Interviewer: The target is a BRCT domain-containing protein from Streptomycetaceae: MDAPLLPRLRSTHSEEWARRREPCPHPNPGRWEPGSPLVQGMRVAFSGDTSVERELLEDRAHAAGLHVASSVSRQTSLLVTNYPSARTGKVRRALELGTPVIDEEGFTRLLRAVAPATGD

The starting antibody Fv has heavy (HC) and light (LC) chains, each numbered sequentially: VH: QVQLVQSGAEVKKPGASVKVSCKGSGYTFATKFIHWVRQAPGQRLEWIGEIFPKFRITKYNQKFKGRVTLTVDISASTAYMELSSLRSEDTAVYYCARPSVDDSDLYYLDIWGQGTLVTVSS VL: DVVMTQSPLSLPVTPGEPASISCRSSQSLSDIDGGDPFNWYLQKPGQSPQLLIYGASNRASGVPDRFSGSGSGTDFTLKISRVEAEDVGVYYCMQSGPDSETFGQGTKVEIK

This is the structural model for those sequences.
């Protein structure tokens, strides 16, 4: 059963920009477990080029209740990259911290059914 | 104290191989990259490659054309660099180095071994 | 391959005076996610390299504030506001891109 894509049809560009810059209202549930749904509050980082424009992908993540992280740290739930063999700083940090990695296509599929936040 | 301590100087003939060790202490060895860099006399620093010990994932500078092999012994907290088919131009000081533990995306080598002189002469 | 080119290659200095070293990369080091994977190292005589500056402008722990880094993209500069005798050695720039790591030729700083 496919979950619907979360719509943002009523948002203006400046409203979406403002929401993206605000702290995520959901507590971080921790690291993503491969094979499980994403959960609201998870922190997602991106590395390398994406097939869709990065800003659009980030807006989709934000609209689904995720926090877009600018770096890979112990607080990062997952790293999205189409180039897991490229030794960028983010990819190297993900290896060192054990941060799960998924490609753009897989991340986009998971965005269809982000589980609701578990609360505070 | 994070430290990297390397094996002693080596003298080799052309065509031989050399294996340099690098023992790490003061941190969790398995989950930090180890890089190898060399410096020939009067020359710039030159990156050889890297290894991630836990999964033994490697990447090599193409210049070495399969002559270099990076390995680890996790139980001994030791990394090894083996360079085969040695030539006189491989005479250099060989360093191991480890990246920072900083939680930024900025990646840099902050802990270096003392260096190992490898001399290749006939 | 990214080529790193330093200027000058030799820099005689008088203690107390400023010094400046340039490094240019053959292609932009900037990435979509910000930051430049660009570093400065000092190799003092008889020692292994030590980190001075990371991410173009961040001073490493324990490095005196007379050292500063600047620049982005292809052009980077290391400045020493007042050179001291302990600052002699060879300064290297370095890029840590996704495919390889490369160093500049080095700039030998020595007291004249």
């Amino acid at each position: 059963m496919d979950a619907p894509l979360l719509p943002r049809l009523r948002s203006t560009h400046s409203e979406e920009w403002a929401r993206r810059r605000e702290p995520c209202p959901h507590p971080n549930p921790g690291r993503w477990e491969p094979g499980s749904p994403l959960v609201q509050g998870m922190r997602v980082a991106f590395s390398g080029d994406t097939s869709v424009e990065r800003e659009l992908l980030e807006d989709r993540a934000h609209a689904a209740g995720l926090h877009v992280a600018s770096s890979v740290s112990r607080q990062t739930s997952l790293l999205v990259t189409n180039y897991p063999s490229a030794r960028t700083g983010k990819v190297r940090r993900a290896l060192e911290l054990g941060t799960p990695v998924i490609d753009e296509e897989g991340f986009t599929r998971l965005l269809r059914a982000v589980a609701p936040a578990t609360g505070d | 104290q994070v430290q990297l301590v390397q094996s002693g100087a080596e003298v080799k003939k052309p065509g031989a191989s050399v294996k340099v060790s690098c023992k790490g202490s003061g941190y969790t060895f398995a989950t930090k990259f180890i890089h190898w860099v060399r410096q020939a006399p009067g020359q710039r620093l030159e990156w050889i490659g890297e290894i991630f010990p836990k999964f033994r994932i490697t990447k090599y500078n193409q210049k070495f054309k399969g002559r270099v092999t990076l390995t680890v012994d996790i139980s001994a907290s030791t990394a090894y660099m083996e360079l085969s088919s040695l030539r006189s131009e491989d005479t250099a000081v060989y360093y191991c180095a480890r990246p920072s533990v900083d939680d930024s995306d900025l990646y840099y080598l902050d802990i270096w071994g003392q260096g190992t002189l490898v001399t290749v002469s006939s | 391959d990214v080529v790193m080119t330093q200027s000058p290659l030799s820099l005689p200095v008088t203690p107390g005076e400023p010094a400046s070293i340039s490094c240019r990369s053959s292609q932009s080091l900037s990435d979509i996610d910000g930051g430049d994977p660009f570093n400065w190292y000092l190799q003092k005589p008889g020692q292994s390299p030590q980190l001075l500056i990371y991410g173009a402008s961040n001073r490493a722990s324990g490095v005196p504030d007379r050292f500063s880094g600047s620049g982005s993209g292809t052009d980077f500069t290391l400045k020493i506001s007042r050179v001291e005798a302990e600052d002699v050695g060879v300064y290297y720039c370095m890029q840590s891109g996704p495919d390889s790591e490369t160093f500049g030729q080095g700039t030998k700083v020595e007291i004249k």

Designer: All structures here are computer models of the complex, so the binding outcomes are predicted, not measured.

Interviewer: What does HC F33K, in CDR-H1, do?

Designer: The modelled interface deteriorates. HC Phe33 rests against target Arg92, Leu95 and Glu96, whereas the lysine variant cannot be placed reliably. Trading an aromatic ring for a positive charge beside an arginine is plausibly unfavorable. The starting design remains the template, the design on which substitutions are made.

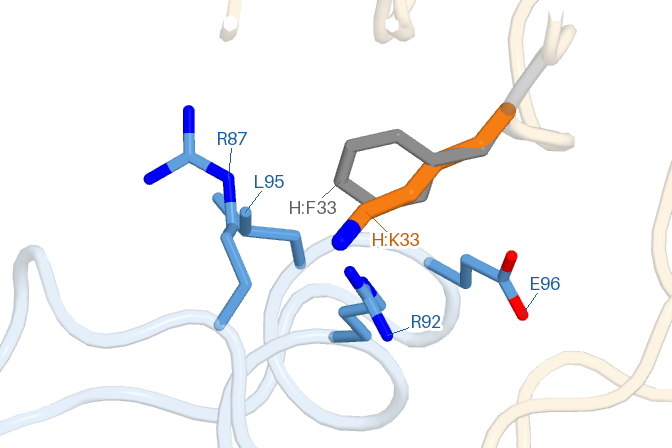
HC F33K overlaid on the earlier pose, with the old side chain gray, the new one orange, and target Arg87, Arg92, Leu95 and Glu96 blue. Here and below, any dashes link polar atoms that lie close in one sampled model; the discussion ignores those that don't recur across predictions.

Interviewer: And HC Y107R, in CDR-H3?

Designer: That brings a large predicted loss. HC Tyr107 lies against target Arg92, and with arginine in its place no dependable binding arrangement emerges. Repulsion between the two arginines is a reasonable guess.

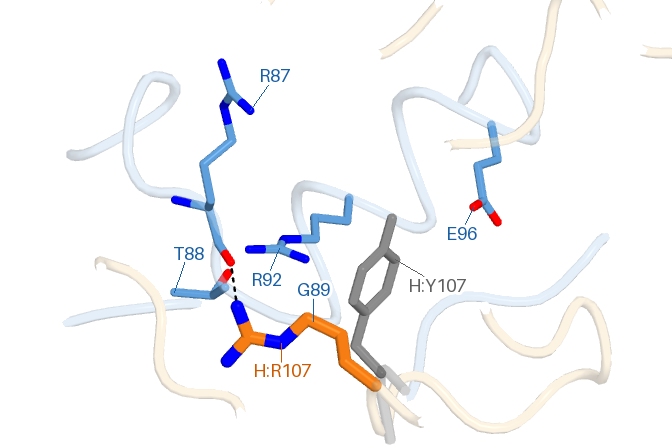
HC Y107R with target Arg87, Gly89 and Arg92.

Interviewer: How does HC F33Q fare?

Designer: It is predicted to destabilize the complex severely. The model is too uncertain to assign new contacts. Glutamine is uncharged, but its flexible, polar side chain probably cannot replace the broad surface that phenylalanine offers target Arg92 and Leu95.

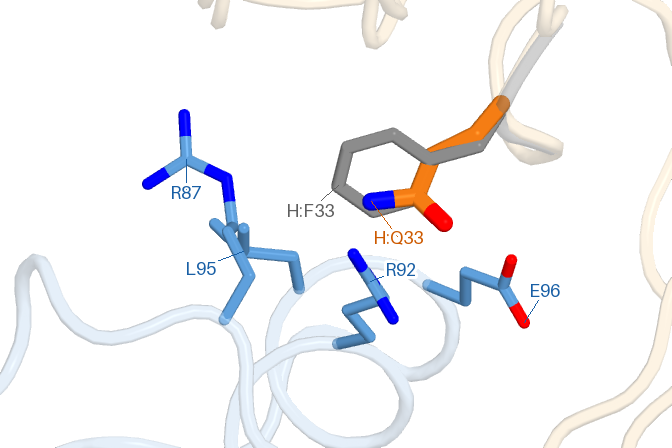
HC F33Q overlaid on the earlier pose, beside target Arg92, Leu95 and Glu96.

Interviewer: What about methionine there, HC F33M?

Designer: A predicted loss. Methionine only grazes target Glu96 and gives up the ring's packing on Arg92 and Leu95. LC Glu101 gains a contact with target Arg87, apparently too little to compensate.

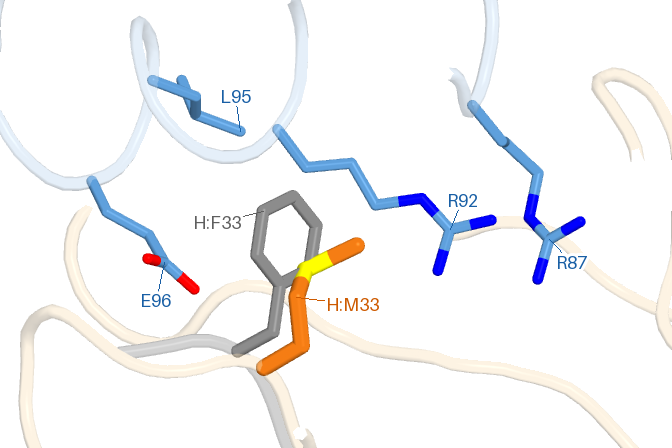
HC F33M with target Arg87, Arg92, Leu95 and Glu96.

Interviewer: And leucine, HC F33L?

Designer: The modelled interface deteriorates sharply, leaving no trustworthy geometry to inspect. Leucine and methionine are both hydrophobic, so that property alone seems insufficient. The flat ring may matter, since aromatic faces pack well against arginine.

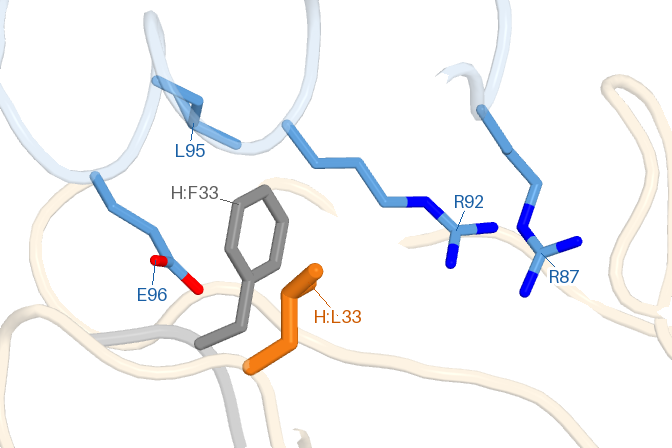
HC F33L beside target Arg92, Leu95 and Glu96.

Interviewer: What happens with HC T58I, in CDR-H2?

Designer: The modelled interface improves, and this variant becomes the template. HC Thr58 only brushes target Arg87, and isoleucine has no persistent target contact, so local contacts do not explain the gain. The binder does shift on the target, which alters several contacts that subsequent variants start from.

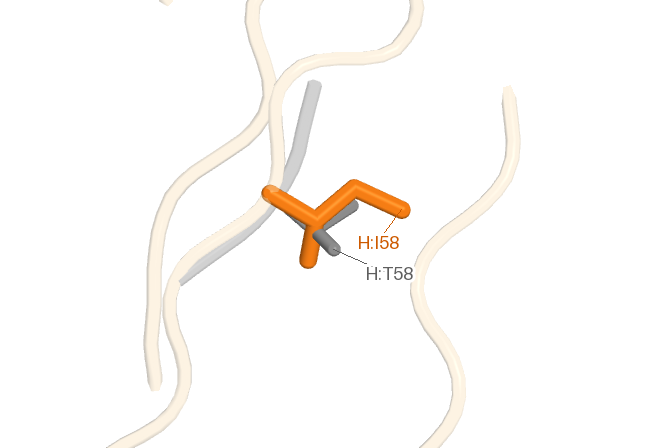
HC T58I, with the earlier binder overlaid on the new pose and no target residue near enough to draw.

Interviewer: What about HC Y107F together with LC S100G, in CDR-L3?

Designer: The pair is predicted to destabilize the complex. Phenylalanine still leans on target Arg92 but lacks tyrosine's hydrogen bond to it. LC Ser100 has a backbone hydrogen bond to target Arg87, which glycine hardly reaches. The binder also moves, and neither substitution can be blamed alone.

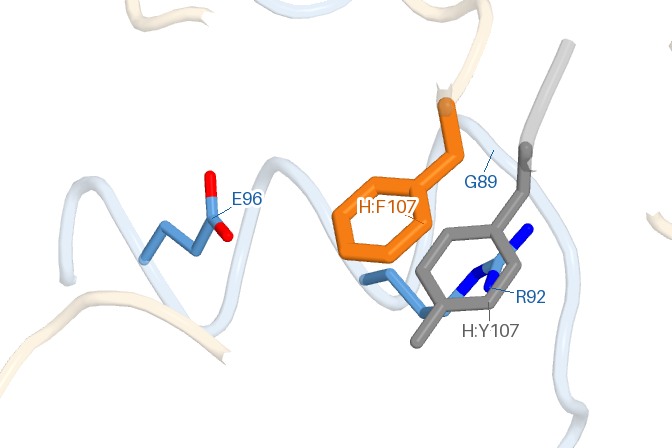
HC Y107F with target Gly89, Arg92 and Glu96.

Interviewer: And LC N58R, in CDR-L2?

Designer: Predicted binding is essentially unchanged, so the template stays. LC Asn58 touches target Arg8, while arginine finds no lasting partner. That contact seems to contribute little.

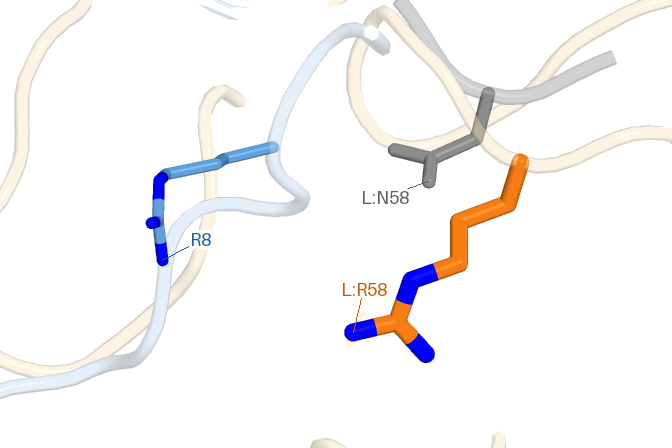
LC N58R with target Arg8.

Interviewer: How about HC D105S in CDR-H3 with LC D33T in CDR-L1?

Designer: Together they give a large predicted loss. HC Asp105 contacts target Ser71, Gly89 and Lys90, with a hydrogen bond between its backbone and Gly89's. LC Asp33 hydrogen-bonds to target Ser47 and the Gly48 backbone, and forms a salt bridge with Arg54. Each replacement merely rests against Lys90. Losing that polar network probably hurts, though the two effects cannot be separated.

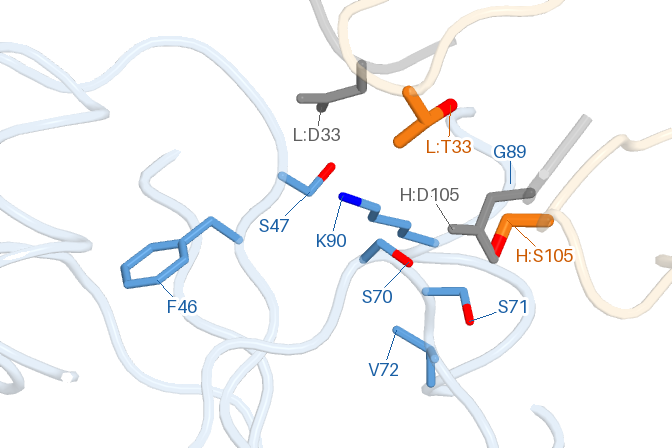
HC D105S and LC D33T with target Ser47, Ser71, Gly89 and Lys90.

Interviewer: What does HC F33W do?

Designer: The modelled interface deteriorates. Tryptophan covers target Arg92 and Leu95, as phenylalanine does. Elsewhere, LC Gly71 gains a backbone hydrogen bond to target Arg10, while HC Val101 loses contact with target Arg93. The larger ring may disturb neighboring packing, suggesting that size matters alongside aromaticity.

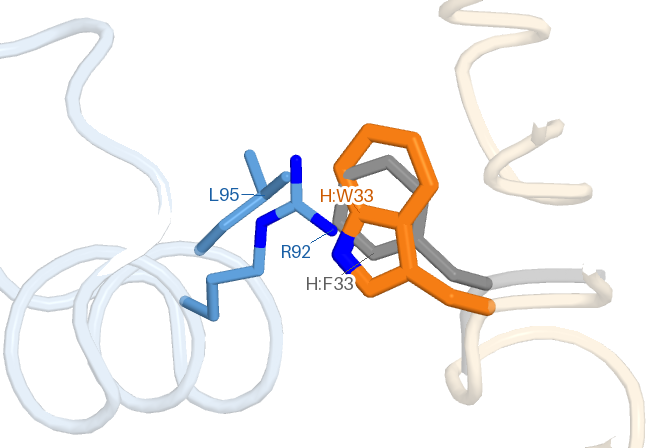
HC F33W with target Arg92 and Leu95.

Interviewer: And HC D105I?

Designer: It is predicted to destabilize the complex. Isoleucine just skims target Gly89, losing aspartate's backbone hydrogen bond there and its packing on Ser71 and Lys90. A side chain that branches so near the backbone may fit this site poorly.

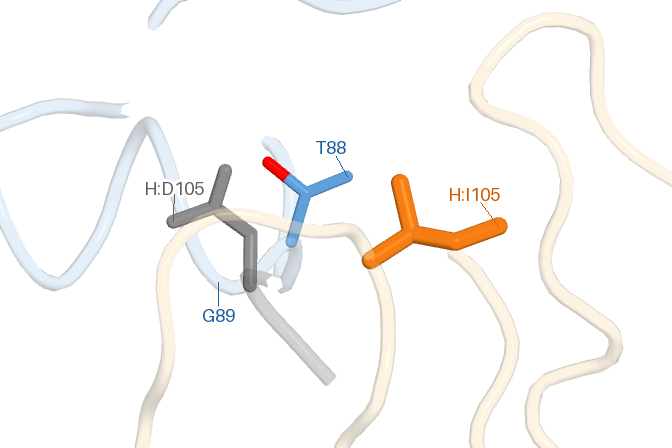
HC D105I near target Thr88 and Gly89, with the earlier binder overlaid on the new pose.

Interviewer: What comes of LC D33L with LC G97D, in CDR-L3?

Designer: A steep predicted loss. In the template, LC Asp33 engages target Ser47, Gly48 and Arg54, and the LC Gly97 backbone hydrogen-bonds to target Arg87. The variant has no reliable placement. Leucine cannot make aspartate's polar bonds, and replacing glycine may strain the loop, so either could be responsible.

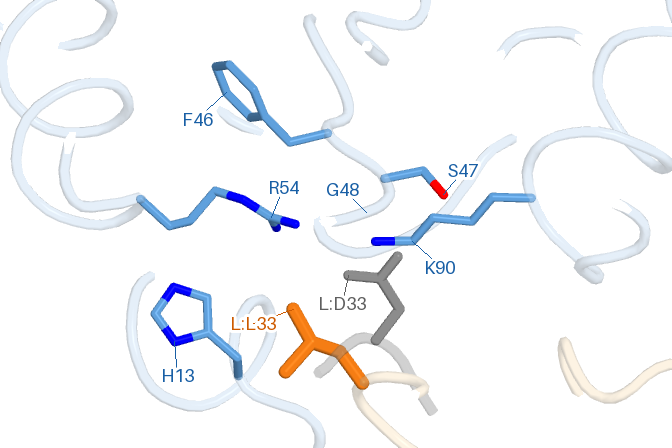
LC D33L overlaid on the earlier pose, near target Ser47, Gly48 and Arg54.

Interviewer: How does HC D105N fare?

Designer: It is predicted to stabilize the complex and joins HC T58I in the template. Asparagine keeps the packing on target Ser71, Gly89 and Lys90, adds Val72, and hydrogen-bonds to the Val72 backbone instead of Gly89's. Its amide can both donate and accept hydrogen bonds, which may suit this exposed backbone. A negative charge appears unnecessary despite the nearby lysine.

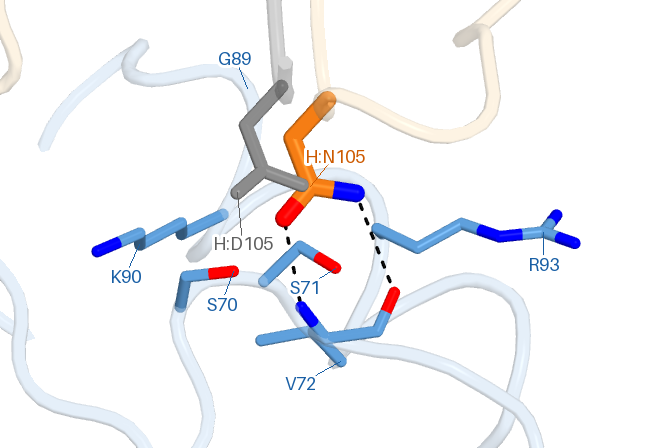
HC D105N with target Ser71, Val72, Gly89 and Lys90.

Interviewer: And HC K32H, in CDR-H1?

Designer: The modelled interface holds about level, and the template keeps lysine. HC Lys32 forms a salt bridge with target Glu96 but sits near the like-charged Arg93. Histidine scarcely meets Glu96, and HC Phe52 loses its contact with that residue too. Lost attraction and relieved repulsion may roughly cancel.

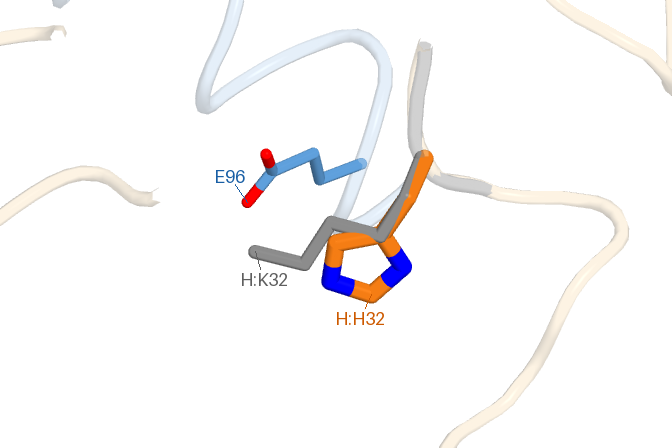
HC K32H near target Glu96, with the earlier binder overlaid on the new pose.

Interviewer: What about HC K32Y combined with HC N105D?

Designer: The modelled interface deteriorates greatly. Tyrosine gives up the salt bridge and makes only glancing contact with target Glu96. Aspartate retains target Ser71 and Lys90 but loses Val72 and Gly89, and HC Val101 comes away from target Arg93. Undoing the asparagine substitution probably contributes, but tyrosine's share is unknown.

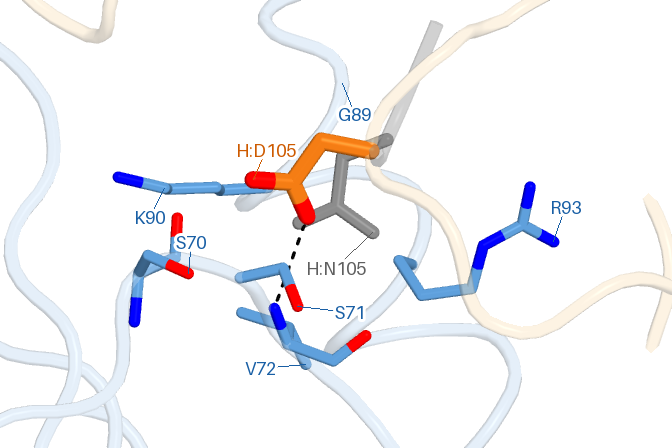
HC N105D with target Ser71, Val72, Gly89 and Lys90.

Interviewer: What does HC N105M do?

Designer: There is no clear predicted gain or loss, so asparagine stays. Methionine loses the hydrogen bond to target Val72 but keeps the packing and extends it to Arg93. LC Asp31 and Ile32 pick up target Thr88, and the latter also reaches Tyr83. Meanwhile, HC Asp103 loses its backbone hydrogen bond to target Ser71, and LC Asp33 its salt bridge with target Arg54. Extra packing seems to offset the missing polar bonds.

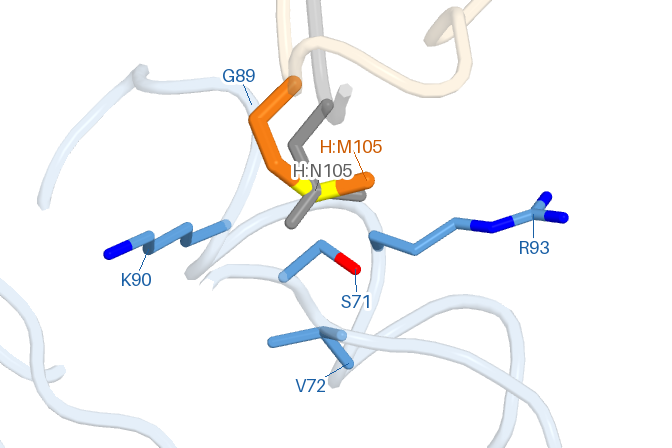
HC N105M with target Ser71, Val72, Gly89, Lys90 and Arg93.

Interviewer: And HC V101I with HC Y107L, both in CDR-H3?

Designer: They give a predicted gain, and both enter the template. Valine touches only target Arg93, whereas isoleucine also reaches Gly89, Arg92 and Glu96. Leucine gives up tyrosine's hydrogen bond to Arg92 but fits against both that residue and Gly89. LC Asp31 and Ile32 again meet target Thr88, the latter Tyr83 as well. Broader packing plausibly explains the result, although neither substitution can take the credit alone.

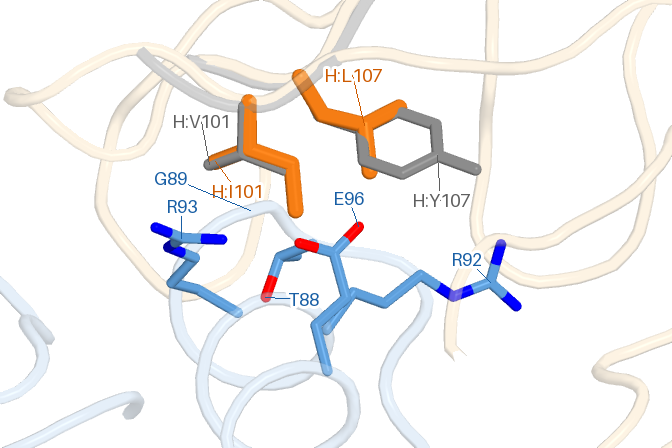
HC V101I and HC Y107L with target Gly89, Arg92, Arg93 and Glu96.

Interviewer: Which design ranks highest overall?

Designer: The one carrying HC T58I, V101I, D105N and Y107L, a large predicted gain over the start with a confidently modelled interface: VH: QVQLVQSGAEVKKPGASVKVSCKGSGYTFATKFIHWVRQAPGQRLEWIGEIFPKFRIIKYNQKFKGRVTLTVDISASTAYMELSSLRSEDTAVYYCARPSIDDSNLLYLDIWGQGTLVTVSS VL: DVVMTQSPLSLPVTPGEPASISCRSSQSLSDIDGGDPFNWYLQKPGQSPQLLIYGASNRASGVPDRFSGSGSGTDFTLKISRVEAEDVGVYYCMQSGPDSETFGQGTKVEIK

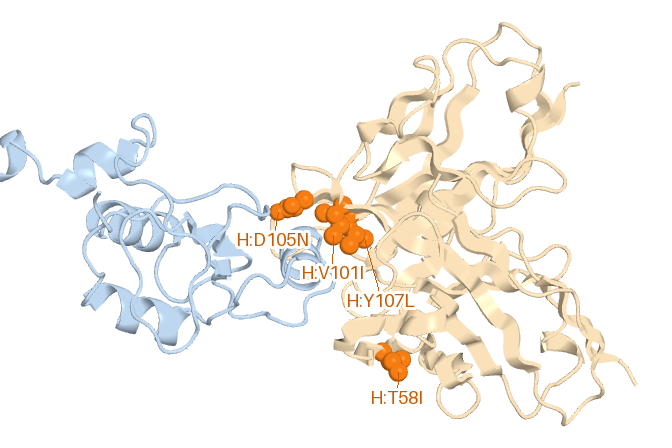
The whole final complex, with the target pale blue, the binder pale orange and side chains that differ from the start as orange spheres.

Interviewer: What does this target want from a binder?

Designer: The predictions favor hydrophobic packing along the target helix bearing Gly89, Arg92, Arg93, Leu95 and Glu96. At HC position 33, phenylalanine outranks every alternative tried, while HC Phe52, Phe55 and Ile57 help cover Leu95. HC Ile101 and Leu107 are favored as a pair, and HC Ile58 seems to help indirectly. At HC position 105, asparagine and methionine do best, both uncharged and able to reach target Val72.

Around that core, the models favor polar partners. HC Glu50 forms salt bridges with target Arg87 and Arg92, and Arg87 is also held by LC Glu101 and the backbones of LC Gly97 and Ser100. LC Asp33 supplies hydrogen bonds to target Ser47 and Gly48. The salt bridge from HC Lys32 looks less important, since histidine does about as well.

The predictions argue against positive charge at HC positions 33 and 107, beside target Arg92, and against isoleucine at HC position 105. They also suggest keeping LC Asp33, Gly97 and Ser100, though that evidence comes only from paired substitutions.